# Mutations in a minibinder against a Stenotrophomonas DUF4279 protein

The binder covered a stretch of β-strands and adjoining loops on its target, a DUF4279 domain-containing protein from Stenotrophomonas. This surface mixed aromatic side chains with serines, arginines and glutamates.

Target sequence: MSKILLNISLRVWHPALPHDSISDRIGLPERFAHTAGDARTSPSGSPLDGVYEGTYVSMQMVRKKTVELGDEIESCYSIIEVHADFIKSIVDTGGKVEFYVSAFLKDLGGFELDSLLLKRLADTGIGFAIELYPEEA

Starting binder, 64 residues: MTERERVMAVLLAMMRPAGTDKDLAKLQGRKPDLEGHRRAIIKYGYKNGVDPNDTADMVTSRLN

The predicted pose of the binder on its target:
């Protein structure tokens, strides 16, 4: 299959867990995070009205790597697989977990996720999201 | 002001009406066009050299 320039993040939402308890448990650095109930701020740090209604944490796993997407998702899964029970507990308690892929295409490309990988993701409760960015002239 | 600083200022300026629309829609009982705002902001950043993942996280936080 095609080698594609990719970014991959693990993204987690939860109604209550502190963001650092999630990232510390999984063992990945945070790129962006906030905890339910904390005062909202703009990306520049300016105050906003209200509090965050839910916890969100984004943990970048792959940045600007040209690889086969299926192989790289499998690699990312193997890194967090030891924490699969914790990840399941996030989903079981009202959260959401996904691999978020940005793919930068210069021309026709494709990827394959085999059935075993898809089963591992589903059994752990991890979603897959992809955004495709075609090269502009 | 650097070009990078100018691009960031435009991104932040585009996020404010998206947040206002979300808050107003909640009060009015209507559905905001959050995905439309998100696409426009990310596209502007990408066209101007900002990694779409960075922009996506900023938008998610602003609209959360």
């Amino acid at each position: 299959m095609s080698k594609i320039l990719l970014n991959i993040s693990l993204r987690v939402w939860h109604p209550a867990l502190p963001h650092d308890s999630i990232s510390d448990r999984i063992g990945l650095p945070e790129r962006f995070a906030h905890t339910a109930g904390d005062a909202r701020t703009s990306p520049s740090g300016s105050p906003l009205d209200g509090v965050y209604e839910g916890t969100y944490v984004s943990m970048q796993m792959v940045r600007k790597k040209t690889v086969e997407l299926g192989d790289e998702i499998e690699s990312c899964y193997s890194i967090i697989e030891v924490h699969a029970d914790f990840i399941k507990s996030i989903v079981d308690t009202g959260g959401k977990v996904e691999f978020y892929v940005s793919a930068f295409l210069k021309d026709l490309g494709g990827f394959e996720l085999d059935s075993l990988l898809l089963k591992r993701l589903a059994d752990t409760g991890i979603g897959f999201a992809i955004e495709l960015y075609p090269e502009e002239a | 002001m650097t070009e990078r600083e100018r691009v960031m200022a435009v991104l932040l300026a585009m996020m404010r009406p998206a947040g206002t629309d979300k808050d107003l829609a909640k009060l009015q009982g209507r559905k905001p066009d959050l995905e439309g705002h998100r696409r426009a902001i990310i596209k502007y950043g990408y066209k101007n050299g900002v990694d779409p993942n960075d922009t996506a996280d900023m938008v998610t936080s602003r609209l959360n």

All structures and binding effects described here were computed, and none was measured. Each mutant was compared with the parent sequence, the best design up to that point. Residues belong to the binder unless marked as the target's.

## Mutant 1: p.Arg38Asp, p.Tyr46Trp, p.Met58Tyr

Arg38 and Tyr46 in helix 2 changed along with Met58 in helix 3. Their contacts were unknown because the starting design could not be placed reliably. In this variant, the predicted bond with the target was weaker than in the parent sequence. It also lacked a dependable pose, leaving the loss unexplained, and was dropped.

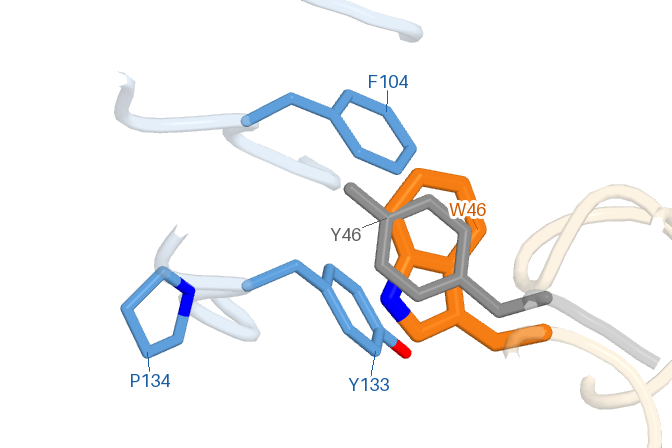
The p.Tyr46Trp site, with the old side chain gray, the new one orange, and target Phe104, Tyr133 and Pro134 blue. The close-ups each come from a single predicted structure, whose polar contacts are dashed; the text follows the consensus of the predictions, so the two can differ.

## Mutant 2: p.Leu12Asn, p.Gly19Lys, p.Asp57Glu

Leu12 and Gly19 in helix 1 and Asp57 in helix 3 likewise had no assignable contacts. With these mutations in place, the target was predicted to be engaged better, and all three were carried forward. Asn12 grazed target Pro43, and Lys19 lay against target Arg40 despite their shared charge. Glu57 touched target Phe32 and Tyr100 and hydrogen-bonded to target Tyr56 and Ser58. No single mutation could be credited.

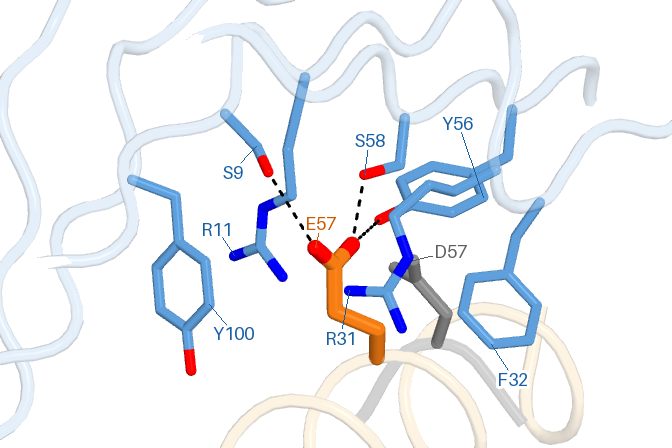
The p.Asp57Glu site with target Phe32, Tyr56, Ser58 and Tyr100.

## Mutant 3: p.Pro52Trp

Pro52 in helix 3 rested against target Phe104 and Tyr133. The computed read on tryptophan was a probable large loss in affinity, and it was rejected. No reliable pose remained, perhaps because the indole was too bulky for a site that suited proline's compact ring.

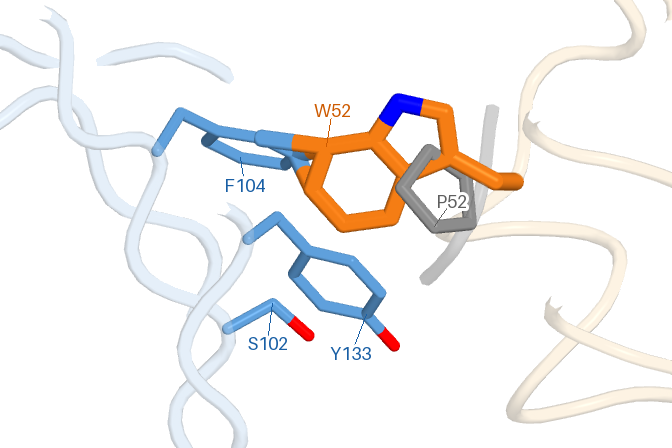
The p.Pro52Trp site with target Ser102, Phe104 and Tyr133.

## Mutant 4: p.Met58Val

Met58 in helix 3 touched target Phe32. In the valine variant, modelled binding was far weaker, so methionine stayed. The binder's placement became uncertain. Valine may have lacked the necessary reach, and it also favors helices less.

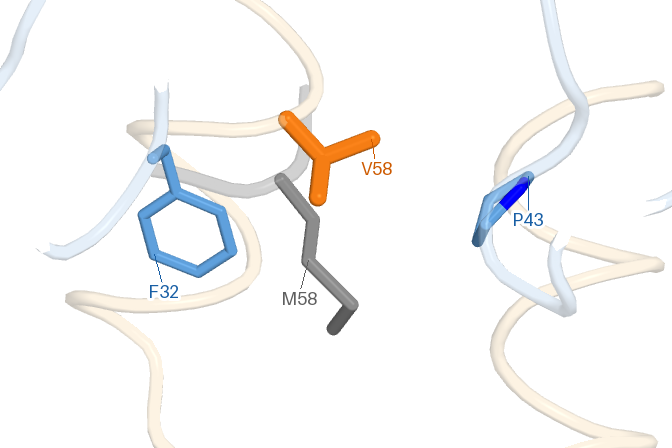
The p.Met58Val site with target Phe32 and Pro43.

## Mutant 5: p.Arg38Phe, p.Pro52Tyr, p.Ser61Leu

Arg38 hydrogen-bonded to target Tyr100 and formed a salt bridge with target Glu131. Pro52 met target Phe104 and Tyr133, while Ser61 in helix 3 met target Phe32 and Tyr56. With all three replaced, predicted engagement was far worse, and the set was discarded. Lost charge pairing or crowding was plausible, but there was no trustworthy pose to check.

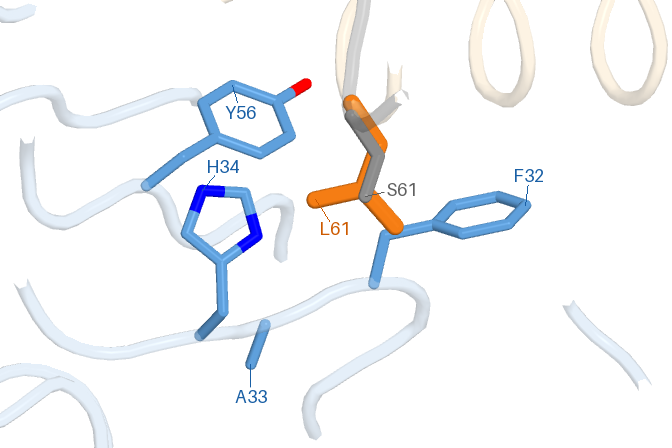
The p.Ser61Leu site, with the variant laid onto the earlier design's pose, beside target Phe32, His34 and Tyr56.

## Mutant 6: p.Glu57Asp

Glu57 touched target Phe32 and Tyr100 and hydrogen-bonded to target Tyr56 and Ser58. Restoring aspartate read as a probable gain in predicted affinity, and it entered the parent sequence. Asp57 kept both hydrogen bonds and added a salt bridge to target Arg31, so the shorter acid apparently fitted better. This suggested that mutant 2 owed its gain to one or both helix 1 mutations.

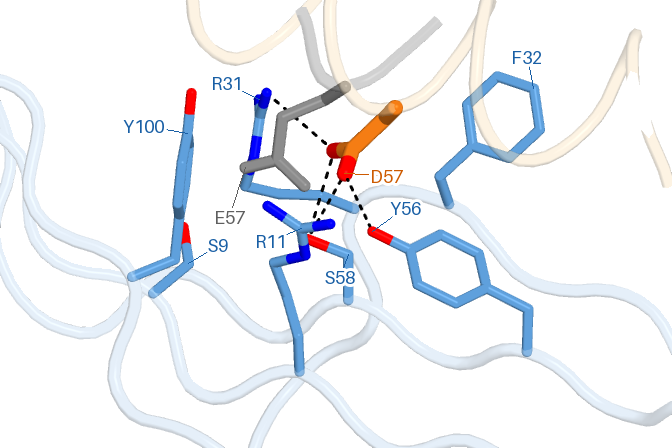
The p.Glu57Asp site with target Arg31, Phe32, Tyr56 and Ser58.

## Mutant 7: p.Asn64Gln

The C-terminal Asn64 touched target His34 and Tyr52, hydrogen-bonding to that histidine and to the backbone of target Glu53 and Gly54. In the glutamine variant, the predicted bond was weaker, and asparagine stayed. Gln64 held target His34 and made a backbone hydrogen bond to target Arg40 but lost the other contacts. Its extra methylene probably pushed the amide out of register.

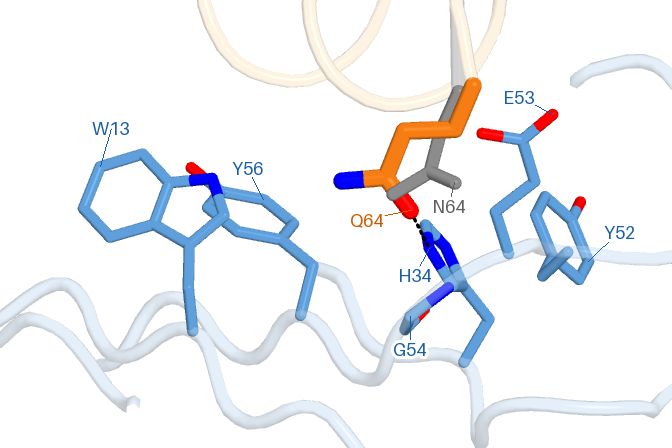
The p.Asn64Gln site with target His34, Tyr52, Glu53 and Gly54.

## Mutant 8: p.Ile42Val, p.Asp51Gly, p.Pro52Arg

Ile42 in helix 2 touched target Tyr133, and Pro52 met target Phe104 and Tyr133. The loop residue Asp51 hydrogen-bonded to target Asn7 and paired with target Arg63. With these mutations in place, modelled engagement was far worse, and none was kept. The pose was unresolved, though removing an acid and adding a base near target Arg63 may have contributed.

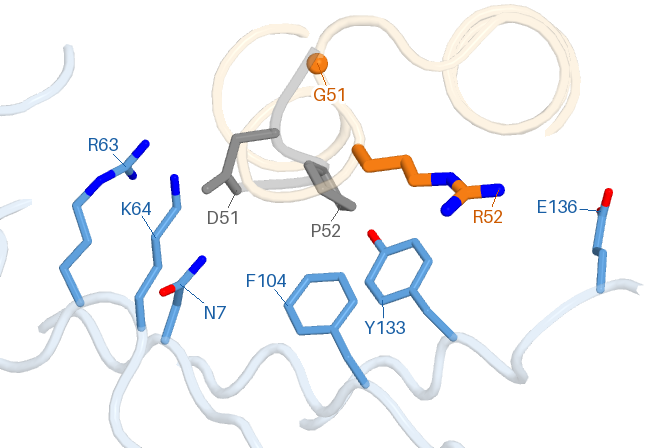
The p.Pro52Arg and p.Asp51Gly sites with target Asn7, Arg63, Phe104 and Tyr133.

## Mutant 9: p.Lys26Ser

Lys26 in helix 1 formed a salt bridge with target Glu53. The prediction for serine was a probable loss in affinity, so lysine remained. Ser26 made no lasting contact, presumably being too short and lacking the complementary charge.

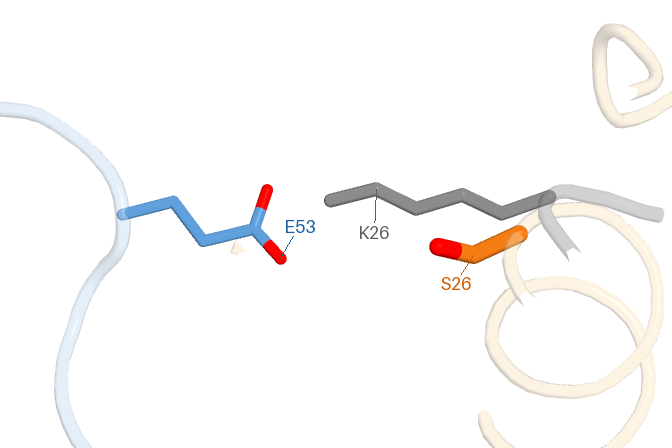
The p.Lys26Ser site with target Glu53.

## Mutant 10: p.Arg38Asn, p.Tyr46Arg, p.Asp57Leu

Arg38 bonded to target Tyr100 and Glu131, and Tyr46 lay against target Phe104 and Tyr133. Asp57 contacted target Arg31, Phe32, Tyr56 and Ser58. In this variant, computed binding was far weaker, and the parent sequence stood. No credible pose emerged. Polar and aromatic contacts were both put at risk, so the cause could not be isolated.

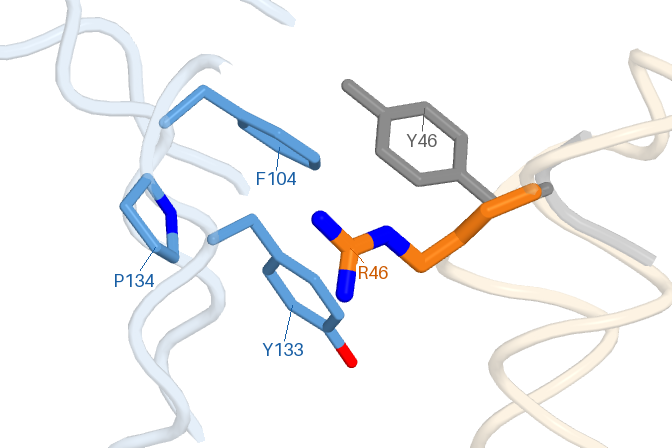
The p.Tyr46Arg site, with the variant laid onto the earlier design's pose, beside target Phe104, Tyr133 and Pro134.

## Mutant 11: p.Met58Ser

Met58 now rested on target Pro43. With serine in place, the target was predicted to be engaged far worse, and the mutation was dropped. As with valine, the binder could not be placed reliably, suggesting a need for a long, flexible, nonpolar side chain.

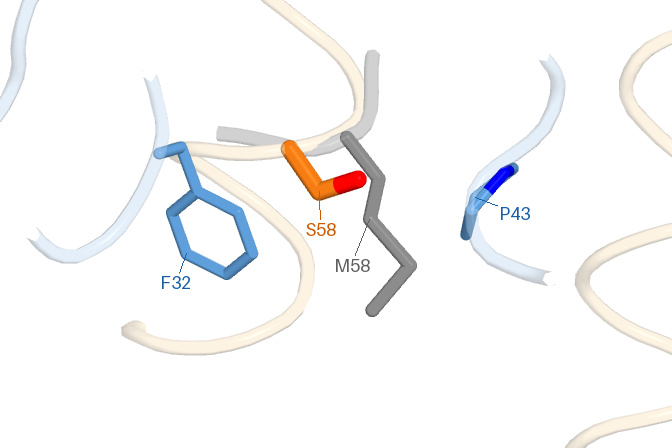
The p.Met58Ser site with target Phe32 and Pro43.

## Mutant 12: p.Ile42Leu

Ile42 leaned on target Tyr133. The computed read on leucine was a probable gain in affinity, and it was carried forward. Leu42 touched target Glu131 instead, while Asp51 lost its hydrogen bond to target Asn7. These contacts did not explain the gain, although leucine's greater helix preference may have helped.

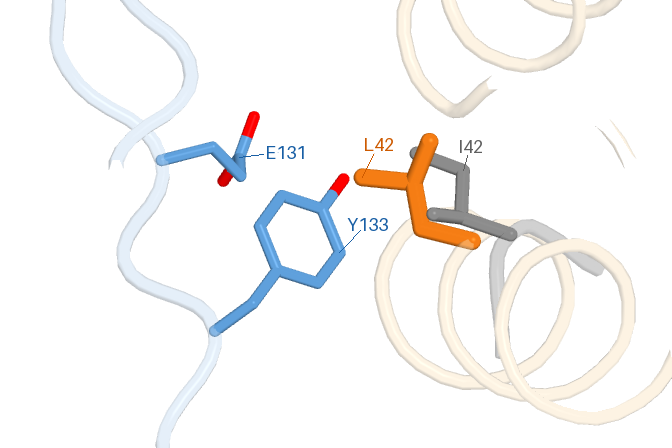
The p.Ile42Leu site with target Glu131 and Tyr133.

## Mutant 13: p.Thr60Ala

Thr60 in helix 3 hydrogen-bonded to target Arg11 and touched target Trp13 and Tyr56. In the alanine variant, the predicted bond was about as strong as in the parent sequence, which was retained. Ala60 kept both aromatic contacts and made a backbone hydrogen bond to target Trp13, so the hydroxyl seemed dispensable. Elsewhere, Lys19 replaced Lys26 as the partner of target Glu53.

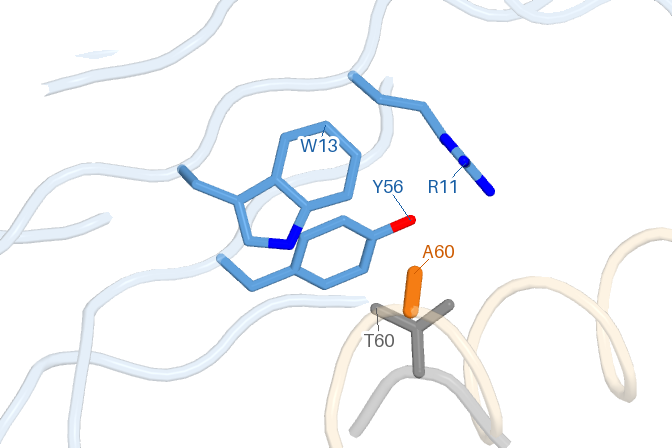
The p.Thr60Ala site with target Arg11, Trp13 and Tyr56.

## Mutant 14: p.Thr60Leu

The same threonine, beside target Arg11, Trp13 and Tyr56, became leucine. With it in place, modelled engagement was far worse, and it was rejected. Leu60 touched all three without hydrogen bonding, and Asn64 lost its packing against target His34. Since alanine was tolerated, branched nonpolar bulk was a likelier cause than the missing hydroxyl.

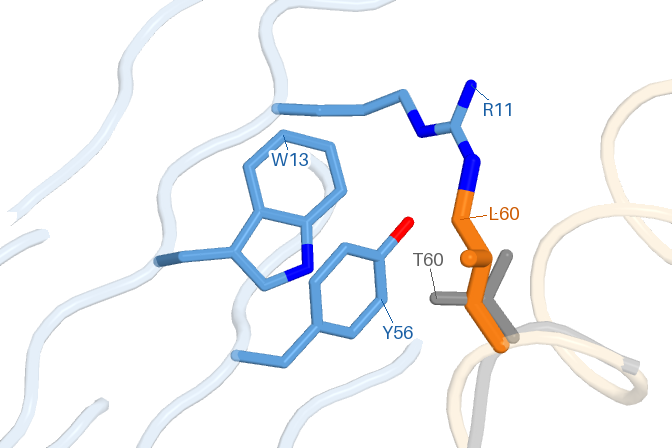
The p.Thr60Leu site with target Arg11, Trp13 and Tyr56.

## Mutant 15: p.Asn64Leu

Asn64 contacted target His34, Arg40, Tyr52, Glu53 and Gly54, largely through hydrogen bonds. Leucine read as a probable large loss in predicted affinity and was not kept. Leu64 found no stable partner. Together with the glutamine result, this implied that both the amide and its reach mattered.

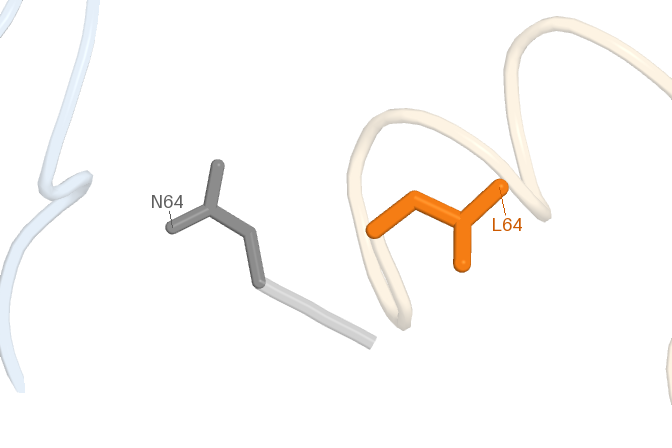
The p.Asn64Leu site, with the old binder laid onto the new pose and no target residue near enough to draw.

## Mutant 16: p.Arg62Tyr

Arg62 in helix 3 touched target Leu48 and made a backbone hydrogen bond to target Arg40, with their positive charges close together. In the tyrosine variant, the predicted bond was stronger, and it became the parent sequence. Tyr62 kept both contacts and added target Pro43. Reduced repulsion and ring packing against proline probably outweighed the loss of Asp57's salt bridge to target Arg31.

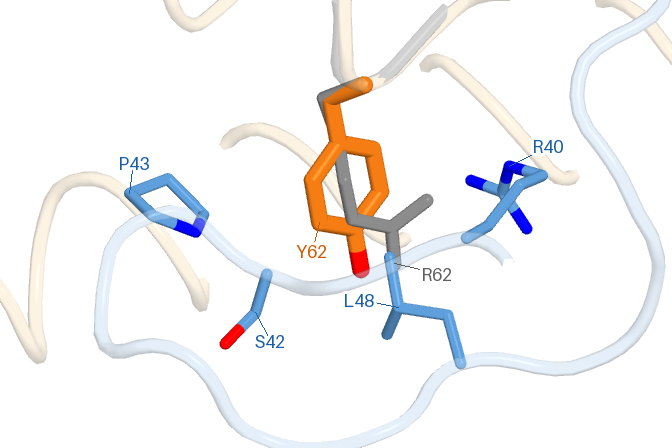
The p.Arg62Tyr site with target Arg40, Pro43 and Leu48.

## Mutant 17: p.Asn53Glu

Asn53 in helix 3 touched target Asn7 and Tyr100 and hydrogen-bonded to target Ser9 and Ser102. With glutamate in place, predicted engagement was about the same, so asparagine stayed. Glu53 hydrogen-bonded to target Asn7 and Ser9 and formed salt bridges with target Arg31 and Arg63, apparently an even exchange of polar contacts.

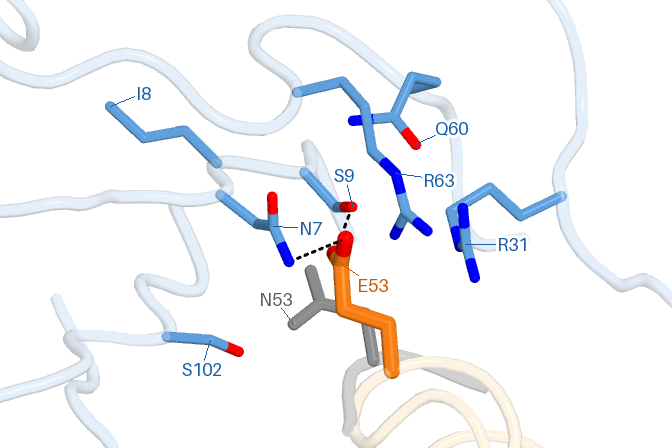
The p.Asn53Glu site with target Asn7, Ser9, Arg31, Arg63 and Ser102.

## Mutant 18: p.Lys19Glu

Lys19 sat near the positive charge of target Arg40. The computed read on reversing its charge was a probable loss in affinity, and lysine was retained. Glu19 did form a salt bridge with target Arg40, but Asp51, Asn53 and Asn64 lost contacts with target Asn7, Tyr100 and Tyr52, respectively. The new pairing may have shifted the binder at their expense.

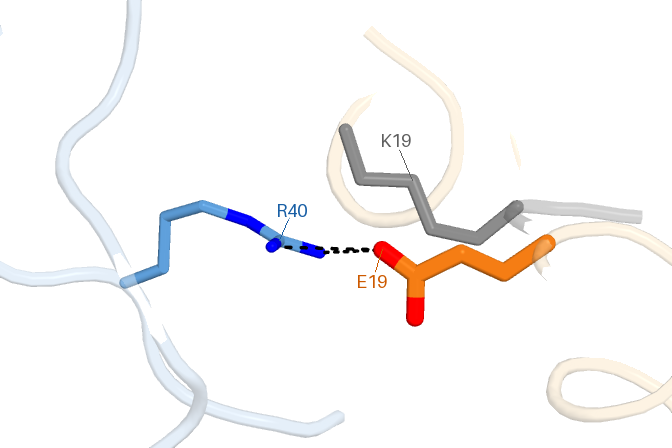
The p.Lys19Glu site with target Arg40.

## Mutant 19: p.Thr60Glu

Thr60 still bonded to target Arg11 and lay against target Trp13 and Tyr56. In the glutamate variant, modelled binding was about as strong as in the parent sequence, which stood. Glu60 kept both aromatic contacts and hydrogen-bonded to target Trp13 instead. Its flexible, polar side chain may have adapted where leucine could not.

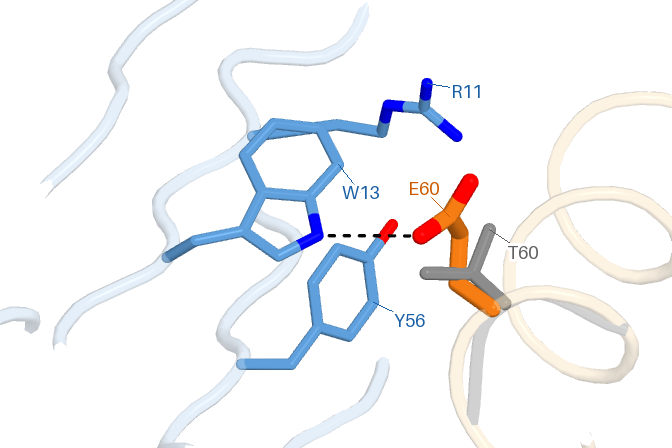
The p.Thr60Glu site with target Arg11, Trp13 and Tyr56.

## Final design: p.Leu12Asn, p.Gly19Lys, p.Ile42Leu, p.Arg62Tyr

Mutant 16 ranked best overall, with a confidently modelled interface and far better predicted binding than the start.

Final sequence: MTERERVMAVLNAMMRPAKTDKDLAKLQGRKPDLEGHRRAILKYGYKNGVDPNDTADMVTSYLN

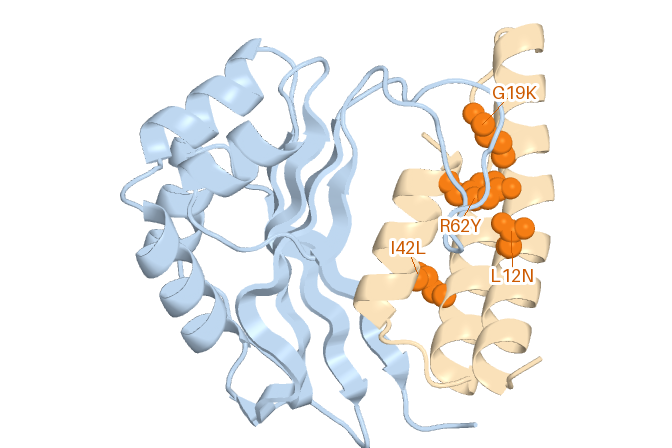
The final complex, with the target pale blue, the binder pale orange and side chains that differ from the start as orange spheres.

The predictions favored an interface carried mainly by helix 3: compact Pro52 against target Phe104 and Tyr133, short acidic Asp57 at target Tyr56 and Ser58, and long nonpolar Met58 and aromatic Tyr62 at target Pro43. Around it, they favored the short amide of Asn64, leucine at 42, and lysines at 19 and 26. Arg38 paired with target Glu131 and Tyr46 met target Phe104 and Tyr133, but neither was tested alone. Position 53 tolerated glutamate, and position 60 tolerated alanine or glutamate.

They disfavored tryptophan at 52, shorter side chains at 26 or 58, leucine at 60, and a longer or nonpolar residue at 64. An acid at 19 also fared worse despite its salt bridge, so the predictions favored preserving the wider interface over adding an isolated charge pair.